# Fitting a minibinder to a YHS domain-containing protein

A surface that mixes aromatic rings, charged side chains and exposed backbone poses a chemical problem: a binder must cover the oily parts without stranding polar groups, which need new partners once water is displaced. Here that surface belongs to a YHS domain-containing protein from Cyanophyceae, and the binder has 84 residues.

Target sequence: MKLKNVTLISGLIFFTWGLTTIVSGETTESNITENQILLAQANSSTTFYEEEGIAIRGADPVAYFTEGKAVIGDKNFSHQWGNTTWLFKNSQNRDLFAQNPEQYAPQYGGFCAWAVSQNYTAPIDPEAWKIVEGKLYLNYNKGVQRRWAKDIPGNIQKGDQNWPGILASL

Starting binder: MIFLFVSLKELEEIVGGKIDFKDPYGVYVKDPVKLPKQVLEAVKEVGKEYPNVKNVMFEYDSETREVIISTKDAEFEYELEDEE

Here is the predicted structure of the unmutated complex.
């Protein structure tokens, strides 16, 4: 066995935030709160990549499109979608996402695009991102992203072909 | 190509050909994975450099005999020798 290379990938992106109380602020004028709670309980699926209920390690999905960089969101600006908590830089980004989540949500449920192209799932690094034709793709780390980027059209085609079956098995 | 997201301990046990599991991120292997025993040397090296790592991304291409083990912070690339 021959070691060929060791590549250091820097990026200390670790935020373990306490959960925002979801039940706090329950509305009395609307059925929406109860329906949202029941939907969340019935929809305890793993459709989106999350850790401790937080999607995509707390990265703001809107900021990729508006600022062209990874931005870690703030717990004070959150939105529940797909039984998962999404964090945002500010209320404007949260409201943009809430109005049209599919426009900003990462492809493949926010799982690693390279892994999905290989018919697997894996977590992601918020810094390993790319927008291709208005769609957000995330990868495990920048090294994996470089492998994915060697054939972006081919790997998107494979990922798009594989994703429905992966999603059905989640 | 074999692609796994598992702990180093689980990877070591997979080399023995006995693990059938799903992790919370949906790693799925159709049949029990048989990996060359040389992978154990790579597991040991990565574990020495990253003793507290929880999971690694493992990639193996049986045609090129290349192994990649990735942590969040580093990527280790190996070329396996042919076995007799």
């Amino acid at each position: 066995m021959k070691l060929k290379n060791v590549t250091l990938i820097s990026g200390l992106i670790f935020f373990t935030w306490g959960l925002t109380t979801i039940v706090s602020g329950e509305t009395t004028e609307s059925n929406i709160t109860e329906n949202q709670i029941l939907l969340a309980q019935a929809n305890s699926s793993t459709t989106f990549y999350e850790e401790e209920g937080i999607a995509i390690r707390g990265a703001d999905p809107v900021a990729y499109f508006t600022e062209g960089k990874a931005v870690i969101g703030d717990k004070n600006f959150s939105h529940q979608w797909g039984n998962t908590t999404w964090l945002f830089k500010n209320s404007q980004n949260r409201d943009l996402f809430a109005q049209n989540p599919e426009q900003y949500a990462p492809q493949y449920g926010g799982f690693c695009a390279w892994a999905v192209s290989q018919n697997y799932t894996a977590p992601i690094d918020p810094e390993a991102w790319k927008i291709v034709e208005g769609k957000l793709y995330l990868n495990y780390n920048k090294g994996v992203q470089r492998r994915w980027a060697k054939d972006i059209p081919g790997n998107i085609q494979k990922g798009d072909q594989n994703w429905p079956g992966i999603l059905a098995s989640l | 190509m074999i692609f796994l997201f598992v702990s180093l301990k689980e990877l070591e046990e997979i080399v023995g050909g006995k693990i059938d599991f799903k992790d919370p991120y949906g790693v799925y292997v159709k049949d029990p994975v048989k990996l060359p025993k040389q992978v154990l040397e790579a597991v040991k090296e990565v574990g020495k450099e990253y003793p507290n790592v929880k999971n690694v991304m493992f990639e193996y291409d049986s045609e090129t005999r290349e192994v990649i083990i990735s942590t969040k912070d580093a990527e280790f690339e190996y070329e396996l020798e042919d076995e007799e």

All structures and binding effects described here are computed predictions, not laboratory measurements. Each mutant is made from the running best and compared with it. The first running best is the starting binder, which cannot be placed on the target with confidence.

## 1. What do Tyr78Ile and Glu79Tyr do together in the binder's fourth strand?

Prediction: binding is reduced. One mutation trades a ring for a branched chain, and the other trades a charge for a ring. Neither binder has a reliable pose, so contacts cannot explain the loss or divide the blame. The starting binder stays.

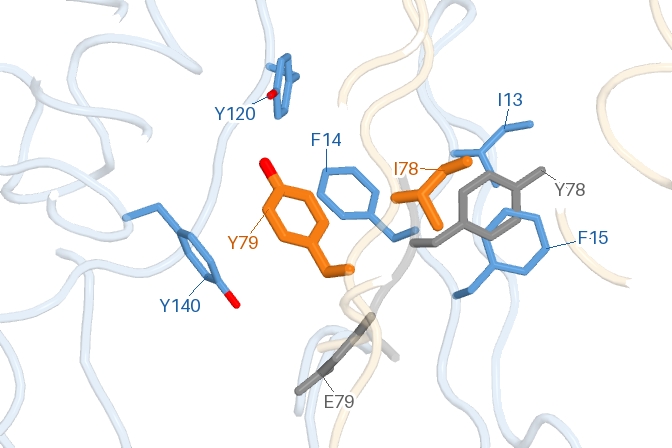
Tyr78Ile and Glu79Tyr with target Ile13, Phe14, Phe15, Tyr120 and Tyr140; old side chains are gray, new ones orange and target residues blue. Only one of the repeated predictions is pictured each time, with dashes for its possible hydrogen bonds; a bond that most other predictions lack is treated as absent in the text.

## 2. How does Tyr78Glu fare alone?

Prediction: a loss, so the mutation is dropped. The pose remains uncertain. Both replacements tried here remove the aromatic ring, which may matter to the fold or the interface, but no contact confirms this.

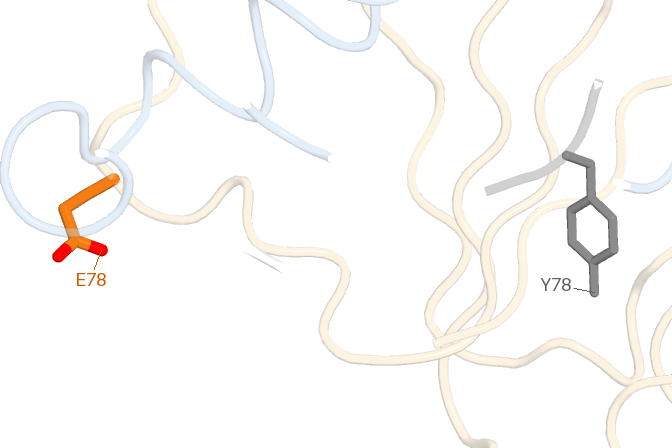
Tyr78Glu, with no target residue near enough to be drawn.

## 3. What follows from Phe3Ala in the first strand?

Prediction: a gain, making this mutant the running best. The binder now has a credible pose, with Ala3 resting against target Tyr120. A methyl group probably allows a close approach that the phenyl ring obstructed.

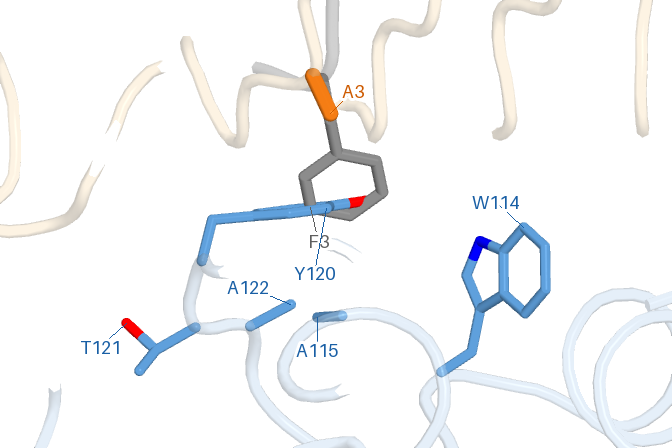
Phe3Ala with target Trp114, Ala115, Tyr120, Thr121 and Ala122.

## 4. What is the effect of Tyr50Pro in a binder loop?

Prediction: the complex is destabilized, and Tyr50 stays. The tyrosine only grazes target Leu8, yet the mutant has no dependable pose. So faint a contact hardly explains this; proline may instead distort the loop by restricting its backbone.

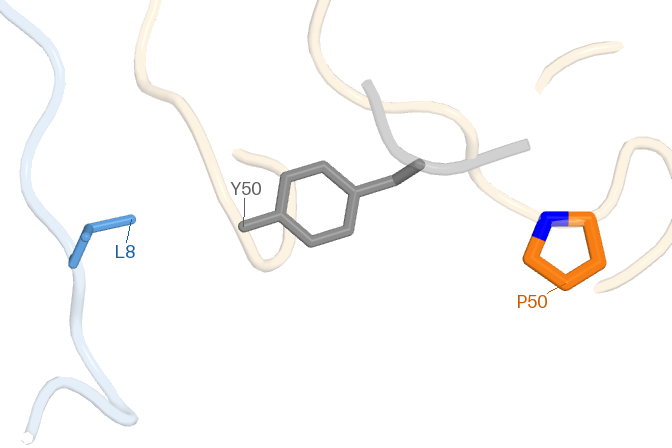
Tyr50Pro with target Leu8.

## 5. What happens when Leu4Ala in the first strand joins Val27Gly in a loop?

Prediction: a large gain, and both mutations enter the running best. Ala4 brushes target Tyr120, as Leu4 did. Val27 lightly touched target Asn119 and Tyr120, whereas Gly27 skims Ser169 and Leu170.

The pose shifts: binder Met57 gains packing on target Ala122, while binder Tyr28 and Gln38 lose packing on target Asn119 and Met1, respectively. Less bulk may let the binder settle differently, though neither mutation can be credited alone.

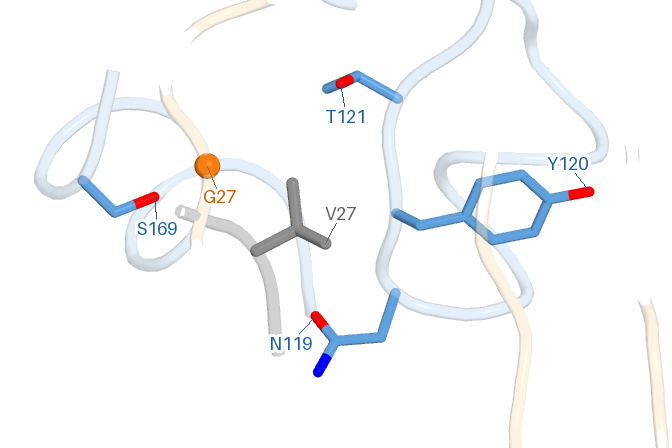
Val27Gly with target Asn119, Tyr120, Thr121 and Ser169.

## 6. Does Ala4Gly make a difference?

Prediction: binding is essentially unchanged, so the running best keeps Ala4. Glycine makes the same glancing contact with target Tyr120, suggesting that the methyl group adds little.

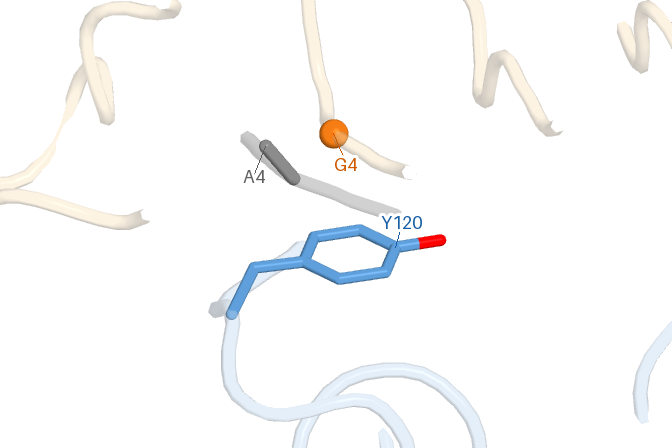
Ala4Gly with target Tyr120.

## 7. How does Ala4Gly fare alongside Gln38Val in the second helix?

Prediction: binding is reduced, and the pair is discarded. Gly4 still grazes target Tyr120. Binder Gln38 hydrogen-bonds to the backbone of target Met1, but valine has no polar side-chain group and scarcely reaches that residue. The pose shifts, and binder Glu81 comes to rest on target Lys2. Since Ala4Gly alone is neutral, Gln38Val is the likely cause.

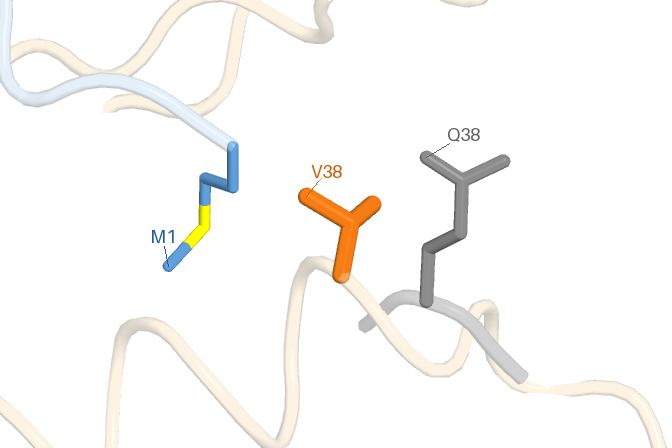
Gln38Val with target Met1.

## 8. What does Phe5Val do in the first strand?

Prediction: a large loss, so Phe5 stays. Its ring spans target Tyr120, Ala122, Pro123 and Tyr140, while valine reaches only Ala122 and Pro123. Binder Met57 also leaves target Ala122, and binder Glu59 stops packing on target Trp114.

Binder Ser70 gains packing and a backbone hydrogen bond with target Tyr140, and binder Lys72 moves away from the like-charged target Arg57, but these do not compensate. The patch appears to need a side chain broad enough to reach both tyrosines.

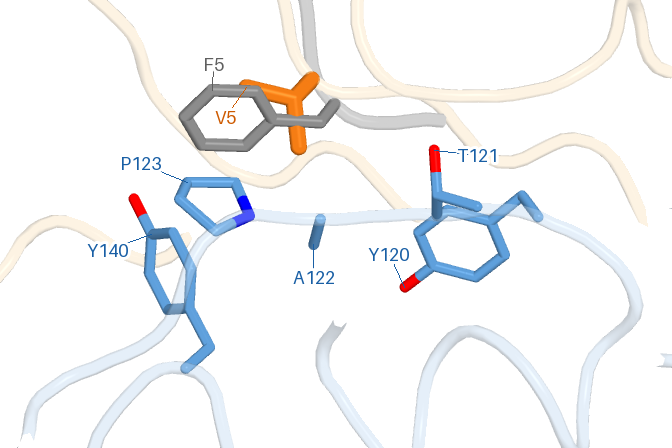
Phe5Val with target Tyr120, Thr121, Ala122, Pro123 and Tyr140.

## 9. What comes of Ser70Thr in the third strand?

Prediction: binding is improved, and Thr70 joins the running best. Threonine keeps serine's hydrogen bond to target Arg147 and adds packing on Tyr140, plausibly through its extra methyl group. The gain comes even though binder Met57 loses target Ala122 and binder Asp73 loses a backbone hydrogen bond with target Ser10.

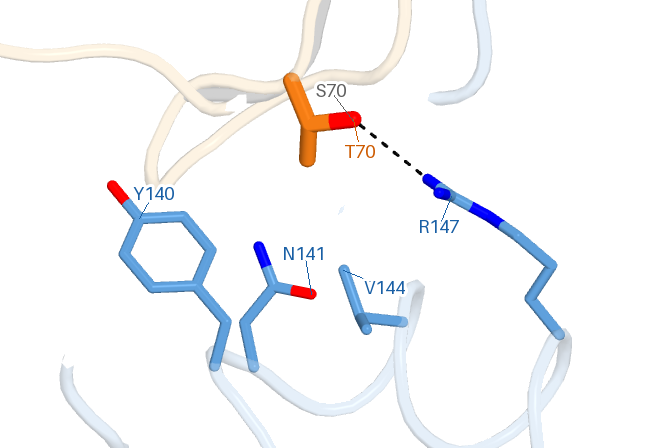
Ser70Thr with target Tyr140, Asn141, Val144 and Arg147.

## 10. How does the complex respond to Ala3Lys?

Prediction: it is strongly destabilized, and Ala3 is retained. Lysine keeps the contact with target Tyr120 and adds packing and a hydrogen bond with Gln118. Binder Glu81 also gains a hydrogen bond to the backbone of target Met1. These additions do not explain a loss, but the earlier result with phenylalanine suggests that space here is tight.

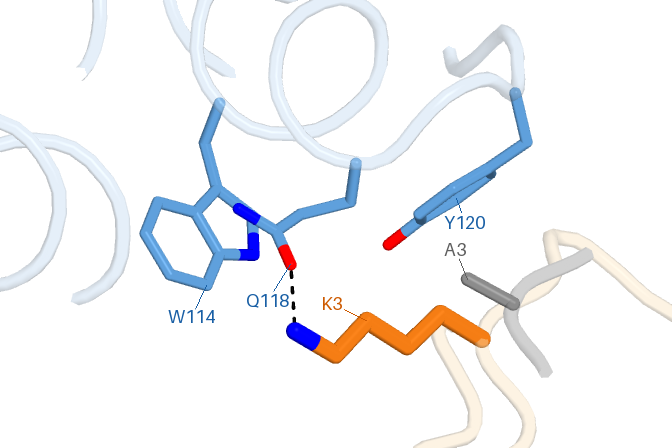
Ala3Lys with target Trp114, Gln118 and Tyr120.

## 11. What about Ala4Asn?

Prediction: a large loss, leaving the running best as it is. Alanine's light touch on target Tyr120 gives way to a complex with no trustworthy pose. Size alone is an unlikely cause, since leucine here was compatible with a pose. The polar amide may suit this strand poorly, though contacts cannot settle the matter.

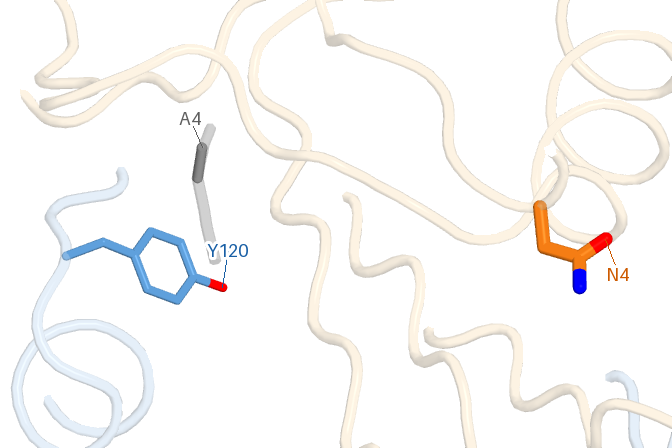
Ala4Asn with target Tyr120.

## 12. What do Met57Trp and Glu59Tyr do in the second strand?

Prediction: binding is sharply reduced, and neither mutation is kept. Binder Met57 lies against target Tyr140 and Val144. Binder Glu59 packs against and hydrogen-bonds to target Trp114 and Tyr120, and forms a salt bridge with Arg147. The mutant cannot be placed confidently. Bulky rings may crowd the site, and tyrosine cannot supply the negative charge, but the two effects cannot be separated.

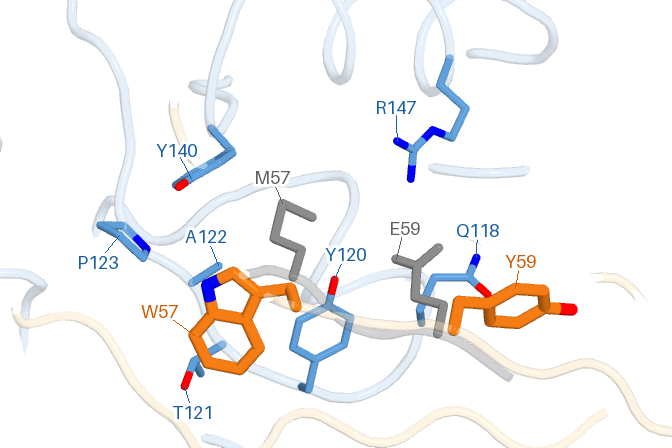
Met57Trp and Glu59Tyr with target residues including Tyr120, Ala122, Tyr140 and Arg147.

## 13. Does the charge reversal Glu79Lys matter?

Prediction: binding stays about level, so Glu79 remains. Either residue makes a backbone-to-backbone hydrogen bond with target Lys2 and packs on target Lys4. Such strand pairing needs no particular charge, which may explain the tolerance. Binder Tyr25 loses packing on target Tyr49, Phe111 and Ala122 without an evident net cost.

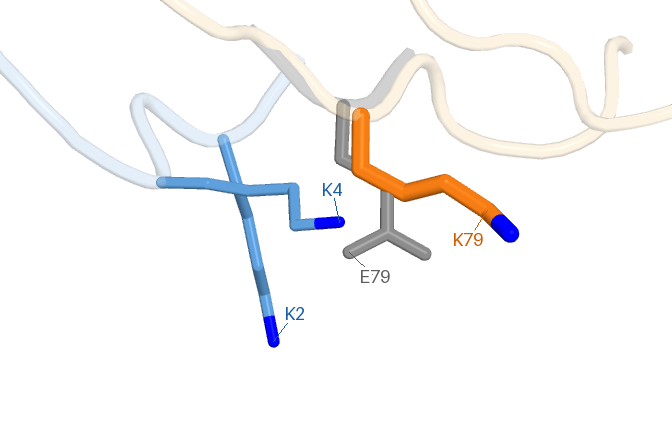
Glu79Lys with target Lys2 and Lys4.

## 14. How does Ala3Leu fare?

Prediction: the complex is greatly destabilized, so alanine stays. Leucine adds target Gln118 to the Tyr120 contact, but the pose shifts. Binder Glu59 loses its hydrogen bond to target Tyr120, and binder Lys72 its backbone hydrogen bond to target Asn141. Phenylalanine, lysine and leucine all trail alanine, pointing to bulk as the shared problem.

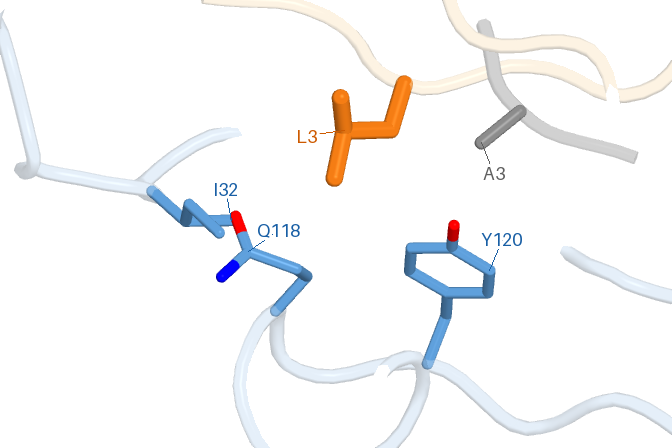
Ala3Leu with target Ile32, Gln118 and Tyr120.

## 15. What is the effect of Met57Leu?

Prediction: a loss, and Met57 is kept. Leucine preserves packing on target Tyr140 and Val144 and adds Tyr120. However, the binder shifts, and its Tyr25 leaves target Tyr49, Ala122 and Pro123. Methionine's flexible, unbranched chain may fit better. The Tyr25 changes are an uncertain explanation, since Glu79Lys tolerates similar ones.

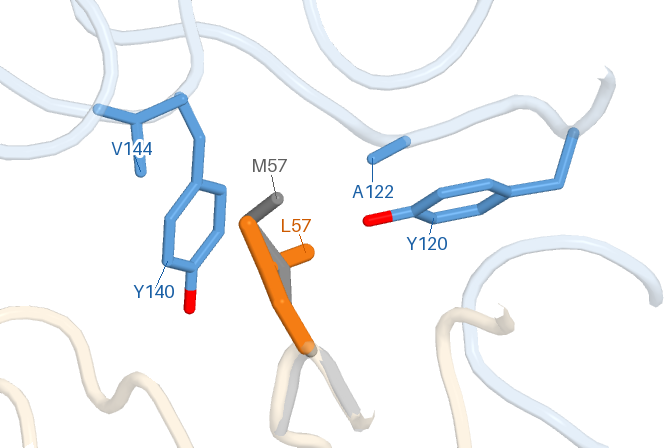
Met57Leu with target Tyr120, Ala122, Tyr140 and Val144.

## What this target wants from a binder

The best design carries Phe3Ala, Leu4Ala, Val27Gly and Ser70Thr. It has a confidently modelled interface and a large predicted gain over the start.

Final binder: MIAAFVSLKELEEIVGGKIDFKDPYGGYVKDPVKLPKQVLEAVKEVGKEYPNVKNVMFEYDSETREVIITTKDAEFEYELEDEE

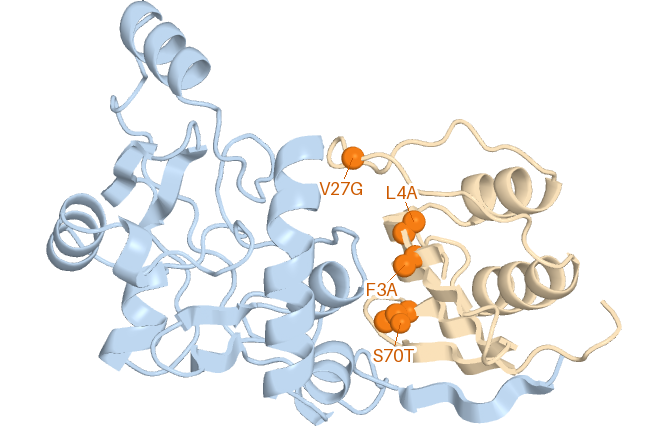
The final complex, with the target pale blue, the binder pale orange and side chains that differ from the start as orange spheres.

Around target Tyr120, Ala122, Pro123 and Tyr140, the predictions favor a broad ring at binder position 5 beside a small alanine at 3. They also favor flexible methionine at 57, and threonine at 70 to pack on target Tyr140 while hydrogen-bonding to Arg147. Alanine or glycine suits binder position 4, and Gly27 is supported only in combination with Ala4.

Binder Glu59 supplies a carboxylate for target Trp114, Tyr120 and Arg147, and binder Tyr25 covers target Tyr49, Phe111 and Pro123, although neither is tested alone. Along the target's N-terminal segment, binder Asp73, Glu75, Glu77 and Glu79 pair backbone to backbone, with either charge tolerated at 79. Binder Tyr78 packs on target Met1 and Leu3, and hydrogen-bonding glutamine is favored at binder position 38.

In the binder, the predictions argue against bulk at 3, asparagine at 4, valine at 5 or 38, proline at 50, leucine at 57, glutamate at 78, and the pairs Met57Trp with Glu59Tyr and Tyr78Ile with Glu79Tyr. They favor an added contact when, as with Thr70, it leaves the surrounding fit largely intact.